User: A proline just inside the flexible N-terminus marks one end of this site on an AhpD-like protein from Nectriaceae. Here are the target and a 69-residue minibinder.

Target: MSQPSEKLLLGAQMTQKFLGEEILERIQETSRNDLPTQIGSEYIAEVCFSSYARPELQFRERSLMNIAMMIALNRGPELRIHVEAGLRNGLTQEQICEACRHAMIYCGVPAGRDALAAASDIFATVEARTKKGNSAKLA

Starting binder: SKDPNGSTPEELAAQKKQFLKYHEKYAKASGGDLSAIKFFFPVMSQFYYNNPGMLKFIAEQKEEFFRSQ

Computed backbone of the complex, before any changes:
């Protein structure tokens, strides 16, 4: 009989720490209760996010690398996730914009321009959520 | 068994025991952060997605956890 591994627990902790509650809630809202989703979720936590526990790179540094890779791979939805995670993990808006600009050198101006547009959208979204959250607390 | 996702009573008891041990370990590692601790439940529900006995148990543990908050 299969049991959850220790790496699954570690990966779940790293996933939550890296992405945070708000990003995870949005991911979970579209999650299915079926075999393909179980396989993907388990492997991502157990193998991918458990690796984030390695001390050689901080979450901030991992976010910067992830942003660059998502630009290069033209993975717009994943890029948006990692821009938001980047802010959460200590990247400034200026640093994220510099990463997008730097990516133009090897990925081309159109890819970097799309990345800057995605960053603009995420910055506005995060600011709107902060403002909405503050209003809910005062009410 | 013809139901590979089902558990015998002995298997279910072991799964419940492991769940409680892992929940305690996960909660300690989360440093009391309720946002982090509550993420344990959907992770385990997804792992046990096709195990009715465990899904029922997880739901009960989740209700108890939030009731105690």
């Amino acid at each position: 009989m299969s049991q959850p591994s220790e790496k699954l627990l570690l990966g779940a902790q790293m996933t939550q720490k890296f992405l945070g509650e708000e990003i995870l809630e949005r991911i979970q809202e579209t999650s299915r209760n079926d075999l393909p989703t179980q396989i993907g979720s388990e492997y991502i936590a157990e193998v991918c996010f458990s690796s984030y526990a390695r001390p050689e790179l901080q979450f901030r540094e991992r976010s910067l690398m992830n942003i660059a890779m998502m630009i290069a791979l033209n993975r717009g939805p994943e890029l948006r996730i990692h821009v938001e995670a980047g802010l959460r993990n200590g990247l400034t808006q200026e640093q994220i914009c510099e990463a997008c600009r730097h990516a133009m050198i090897y990925c081309g101006v159109p890819a970097g321009r799309d990345a800057l547009a995605a960053a603009s959208d995420i910055f506005a979204t995060v600011e709107a959520r902060t403002k909405k959250g503050n209003s809910a607390k005062l009410a | 068994s013809k139901d590979p996702n089902g558990s015998t009573p002995e298997e279910l008891a072991a799964q419940k025991k492991q769940f409680l041990k892992y929940h305690e370990k996960y909660a300690k590692a989360s440093g009391g952060d309720l946002s982090a601790i509550k993420f344990f439940f959907p992770v385990m529900s997804q792992f046990y997605y096709n195990n009715p006995g465990m899904l029922k148990f997880i739901a009960e543990q989740k209700e108890e956890f939030f009731r105690s908050q």

How do they meet?

Reply: Binder helices 1 and 2 cover the target's Pro4 and the helical surface beyond, with helix 2 making most contacts. All structures and outcomes here are computed, and none is measured. Each step changes the incumbent, the best binder so far, and is compared with it.

User: What does Q46R do?

Reply: Predicted binding stays about level, so the change is not kept. In helix 2, arginine rests against the target's Thr37 and Gln38 as glutamine does. It adds a hydrogen bond to the target's Arg32 backbone, with no evident benefit.

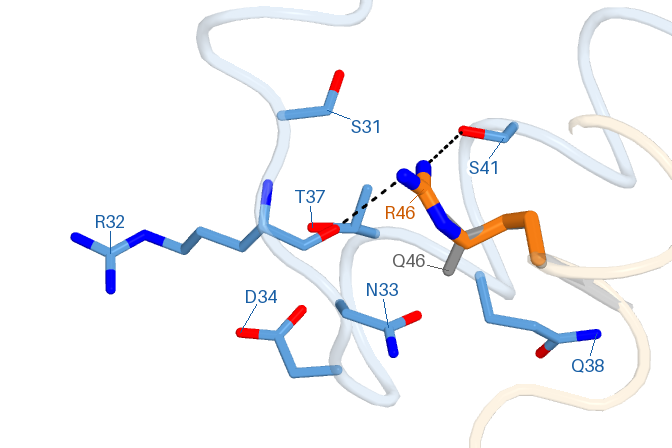
Q46R near the target's Arg32, Thr37 and Gln38, with the old side chain gray, the new one orange and target residues blue. These views use one predicted model apiece and draw its polar contacts as dashes; the text follows the consensus of the predictions, so the two can differ.

User: And A36P?

Reply: The calculation strongly disfavors it. Ala36 in helix 2 sits against the target's Gln16, while the variant has no reliable docked arrangement. Proline lacks a backbone NH and may distort the helix.

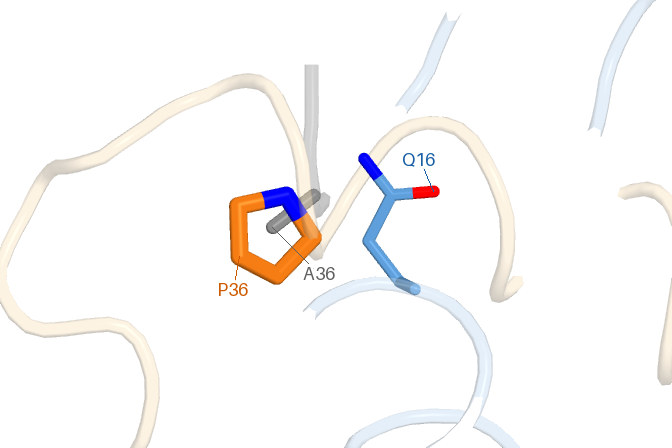
A36P beside the target's Gln16.

User: What about A29D+F47H?

Reply: This pair is predicted to bind more tightly and becomes the incumbent. In helix 2, His47 gives up phenylalanine's contact with the target's Leu8, but stays against Pro4 and hydrogen-bonds to Glu42 and the Ser2 backbone. A polar ring plausibly suits these polar partners. Position 29 in helix 1 only grazes the target's Gln13 either way, though neither change is tested alone.

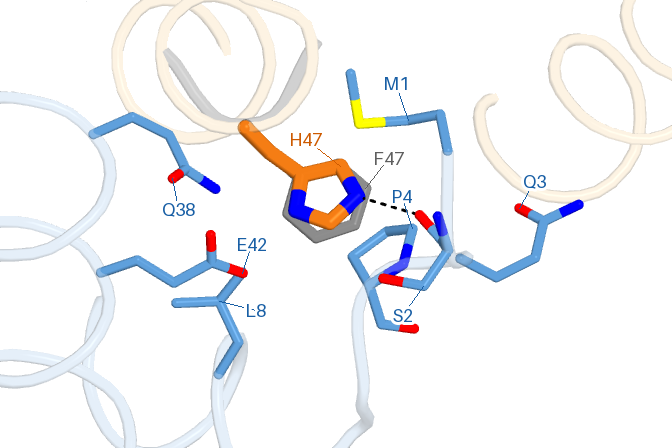
F47H among the target's Ser2, Pro4, Leu8 and Glu42.

User: How does A14H+Q15Y+S35G fare?

Reply: Weaker binding is predicted. In helix 1, His14 and Tyr15 add hydrogen bonds to the target's Gln3 and Met1 backbone, respectively. However, Gly35 loses serine's bond to the target's Glu21, and the binder's Tyr22 and Tyr26 shed some packing. Bonds to a chain end may be too little compensation.

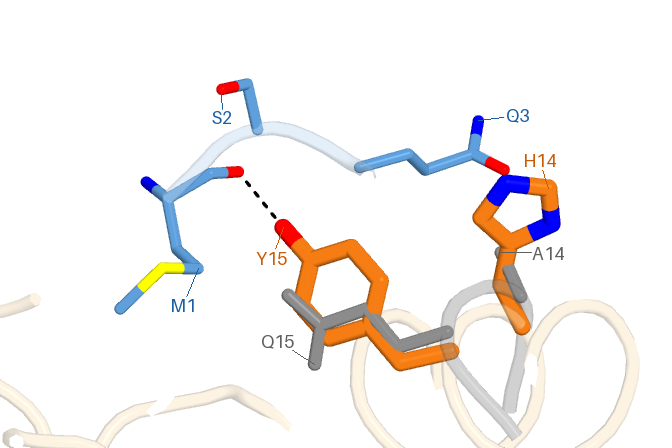
Q15Y and A14H beside the target's Met1, Ser2 and Gln3.

User: And K38V?

Reply: It is disfavored by the calculation. Lys38 in helix 2 forms a salt bridge with the target's Glu21, whereas valine makes no lasting contact. This acidic patch seems to call for reach and positive charge.

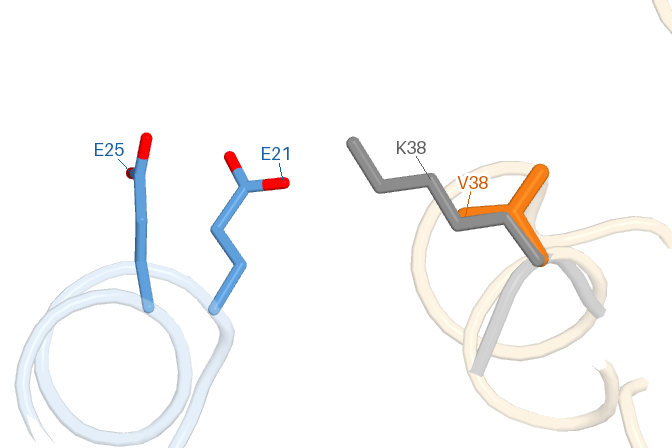
K38V near the target's Glu21 and Glu25.

User: What happens with P42K?

Reply: The calculation favors it, and it is carried forward. Both residues lie against the target's Gln28, but the binder's Gln18 and Tyr22 gain backbone partners in the target's Pro4 and Glu6. Removing a proline from within helix 2 may let the whole binder seat better.

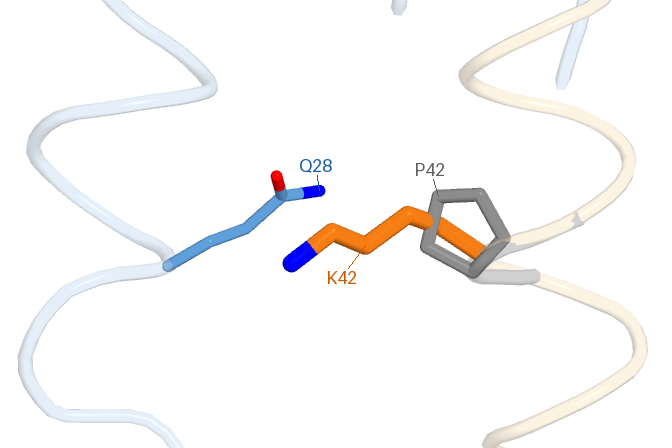
P42K beside the target's Gln28.

User: And A36G?

Reply: Predicted binding is much weaker. Glycine removes the methyl group touching the target's Gln16, and no dependable complex emerges. Like proline, glycine is a poor helix former, so alanine may matter for both shape and packing.

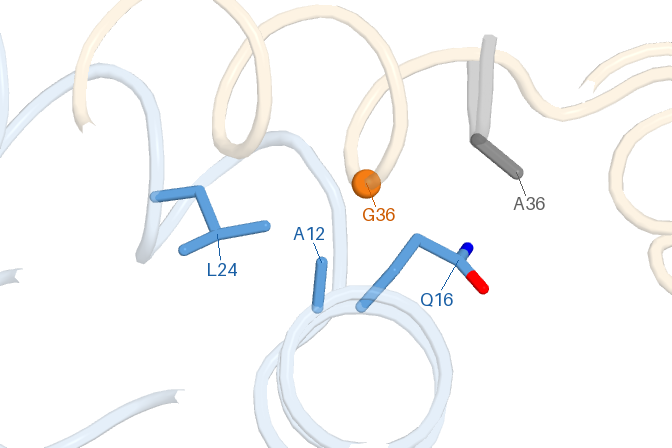
A36G near the target's Ala12, Gln16 and Leu24.

User: What about A14F+F39V?

Reply: The pair is heavily disfavored. Phe39 in helix 2 covers the target's Ala12, Thr15, Gln16 and Leu24; valine loses Thr15 and touches Glu21. Phe14 meets the target's Gln3, while the binder's Gln18 and Tyr22 lose their bonds to the Pro4 backbone. Valine may underfill its patch, but either change could be responsible.

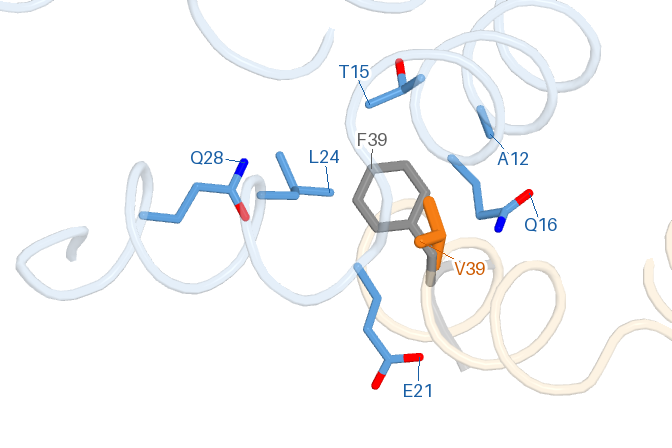
F39V against the target's Ala12, Thr15, Gln16 and Leu24.

User: How does Y26K do?

Reply: It is predicted to bind far more weakly. Tyr26 in helix 1 lies on the target's Ala12 and Gln13, while lysine only brushes Leu9 and Gln13. A flexible, charged chain probably cannot replace the broad ring.

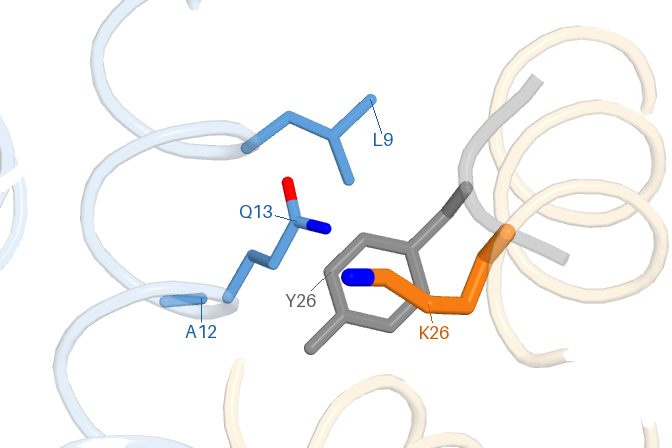
Y26K near the target's Leu9, Ala12 and Gln13.

User: And Q15P+K38P?

Reply: The calculation disfavors them. Pro15 touches the target's Met1, but Pro38 forfeits lysine's salt bridges to the target's Glu21 and Glu25. That echoes K38V, although two new prolines in helices could also contribute.

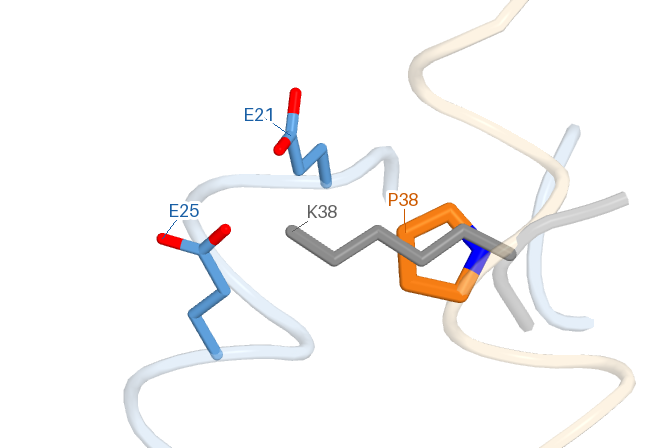
K38P near the target's Glu21 and Glu25.

User: What does Q18F+H47N give?

Reply: Much weaker predicted binding, with no trustworthy pose. In the incumbent, Gln18 in helix 1 bonds to the target's Pro4 backbone, and His47 to Ser2 and Glu42. Phenylalanine's side chain cannot make such a bond and asparagine lacks the ring, so this end may lose two supports at once.

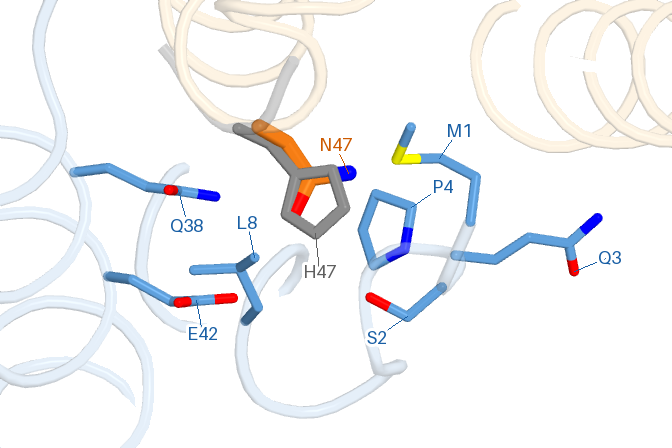
H47N among the target's Ser2, Pro4 and Glu42.

User: What about Y22N+F39Y+Q46R?

Reply: The trio is favored by the calculation and becomes the incumbent. Asn22 in helix 1 keeps only the target's Leu9, dropping tyrosine's contacts from Pro4 to Glu6. Tyr39 covers the same patch as phenylalanine. Arg46 hydrogen-bonds to the target's Ser31, and the binder's Lys42 now bonds to Gln28. These bonds may offset the losses, but Q46R alone was neutral earlier, and no single change can be credited.

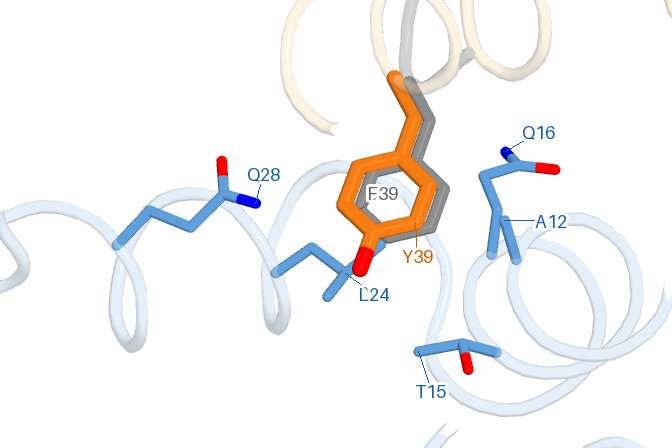
F39Y against the target's Ala12, Thr15, Gln16 and Leu24.

User: And Y26F+H47Y+N50I?

Reply: Together they are predicted to bind more weakly. Phe26 preserves tyrosine's contacts, and Ile50, in a loop, has no stable partner. Tyr47 reaches the target's Gln3 and Leu8 but loses histidine's hydrogen bond to Glu42, a possible cost. The bond from the binder's Lys42 to Gln28 also goes.

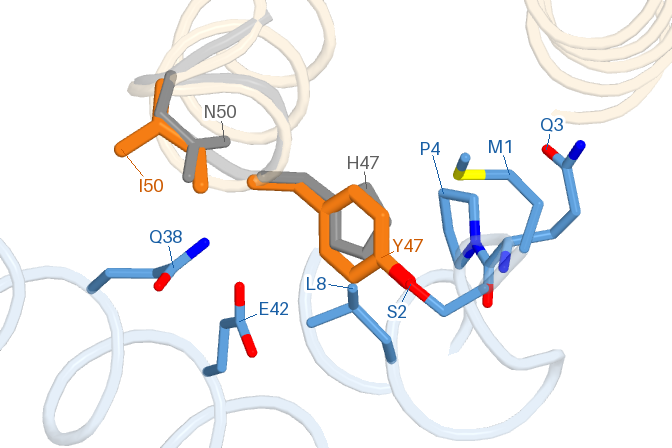
H47Y and N50I, with the target's Ser2, Gln3, Pro4, Leu8 and Glu42.

User: How about A36E+R46D?

Reply: The calculation disfavors this by a wide margin and finds no convincing pose. Glutamate may crowd the target's Gln16, and aspartate is probably too short for arginine's bond to Ser31. Both also bring negative charge toward a surface bearing several acidic residues.

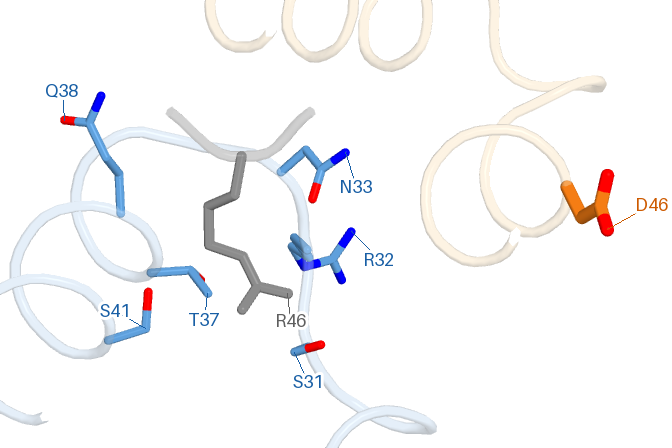
R46D, laid onto the earlier design's pose, near the target's Ser31, Thr37 and Gln38.

User: And S1I+V43M+H47Y?

Reply: Predicted binding weakens. Binder position 1 makes no sustained contact either way. In helix 2, Val43 sits on the target's Leu8 and Ala12, whereas methionine leaves them for Ser41. Tyr47 again lacks the hydrogen bond to the target's Glu42. Either loss could matter.

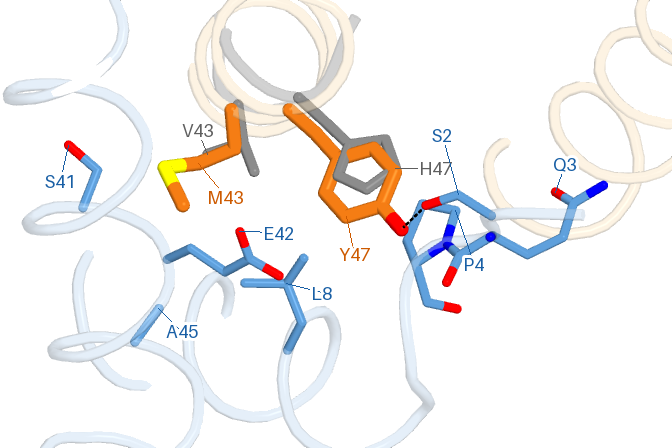
H47Y and V43M near the target's Pro4, Leu8, Ser41 and Glu42.

User: What does Y26H+M44Y do?

Reply: It is disfavored. His26 loses tyrosine's hold on the target's Ala12 and Gln13. Tyr44 in helix 2 keeps methionine's contact with the target's Pro4 and adds Leu9, but the binder's Phe40 loses Leu9. The loss at position 26 resembles Y26K, though it is not isolated here.

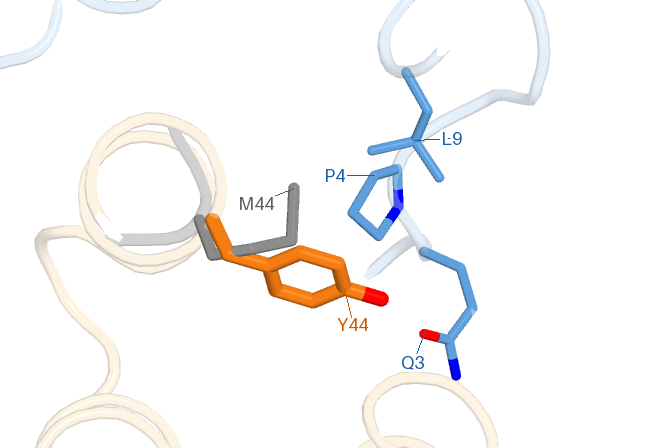
M44Y near the target's Gln3, Pro4 and Leu9.

User: Which design comes out best?

Reply: The one carrying Y22N+A29D+F39Y+P42K+Q46R+F47H. It has a confidently modelled interface and is predicted to bind far more tightly than the start.

Final binder: SKDPNGSTPEELAAQKKQFLKNHEKYAKDSGGDLSAIKYFFKVMSRHYYNNPGMLKFIAEQKEEFFRSQ

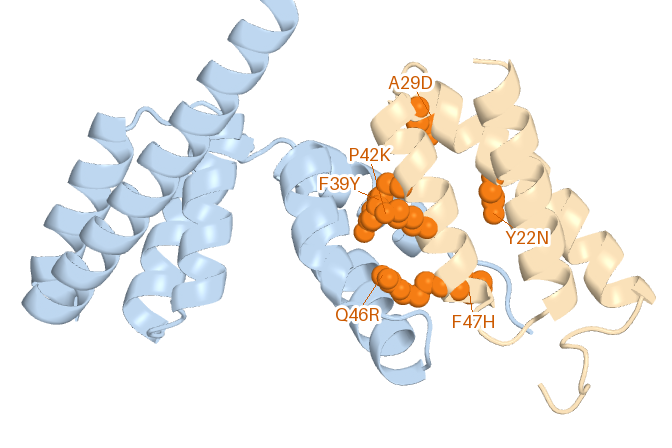
The whole final complex, with the target pale blue, the binder pale orange and side chains that differ from the start as orange spheres.

User: So what does this target want from a binder?

Reply: The predictions favor a well-formed helix 2 with a nonpolar center and polar edges. Single changes give the clearest evidence: alanine at binder position 36 against the target's Gln16, lysine at 38 facing Glu21 and Glu25, lysine over proline at 42 near Gln28, and, in helix 1, tyrosine at 26 on Ala12 and Gln13.

Combined changes suggest a large aromatic at binder position 39 over the target's Ala12, Thr15 and Leu24, valine at 43 on Leu8, and histidine at 47 between Ser2, Pro4 and Glu42. Arginine at 46 fits beside the target's Ser31, though it brings no gain alone.

They argue against proline or glycine at 36, losing the charge at 38, lysine at 26 and, less certainly, acidic residues at 36 and 46 or tyrosine at 47. Extra contacts with the target's N-terminus do not by themselves ensure tighter predicted binding.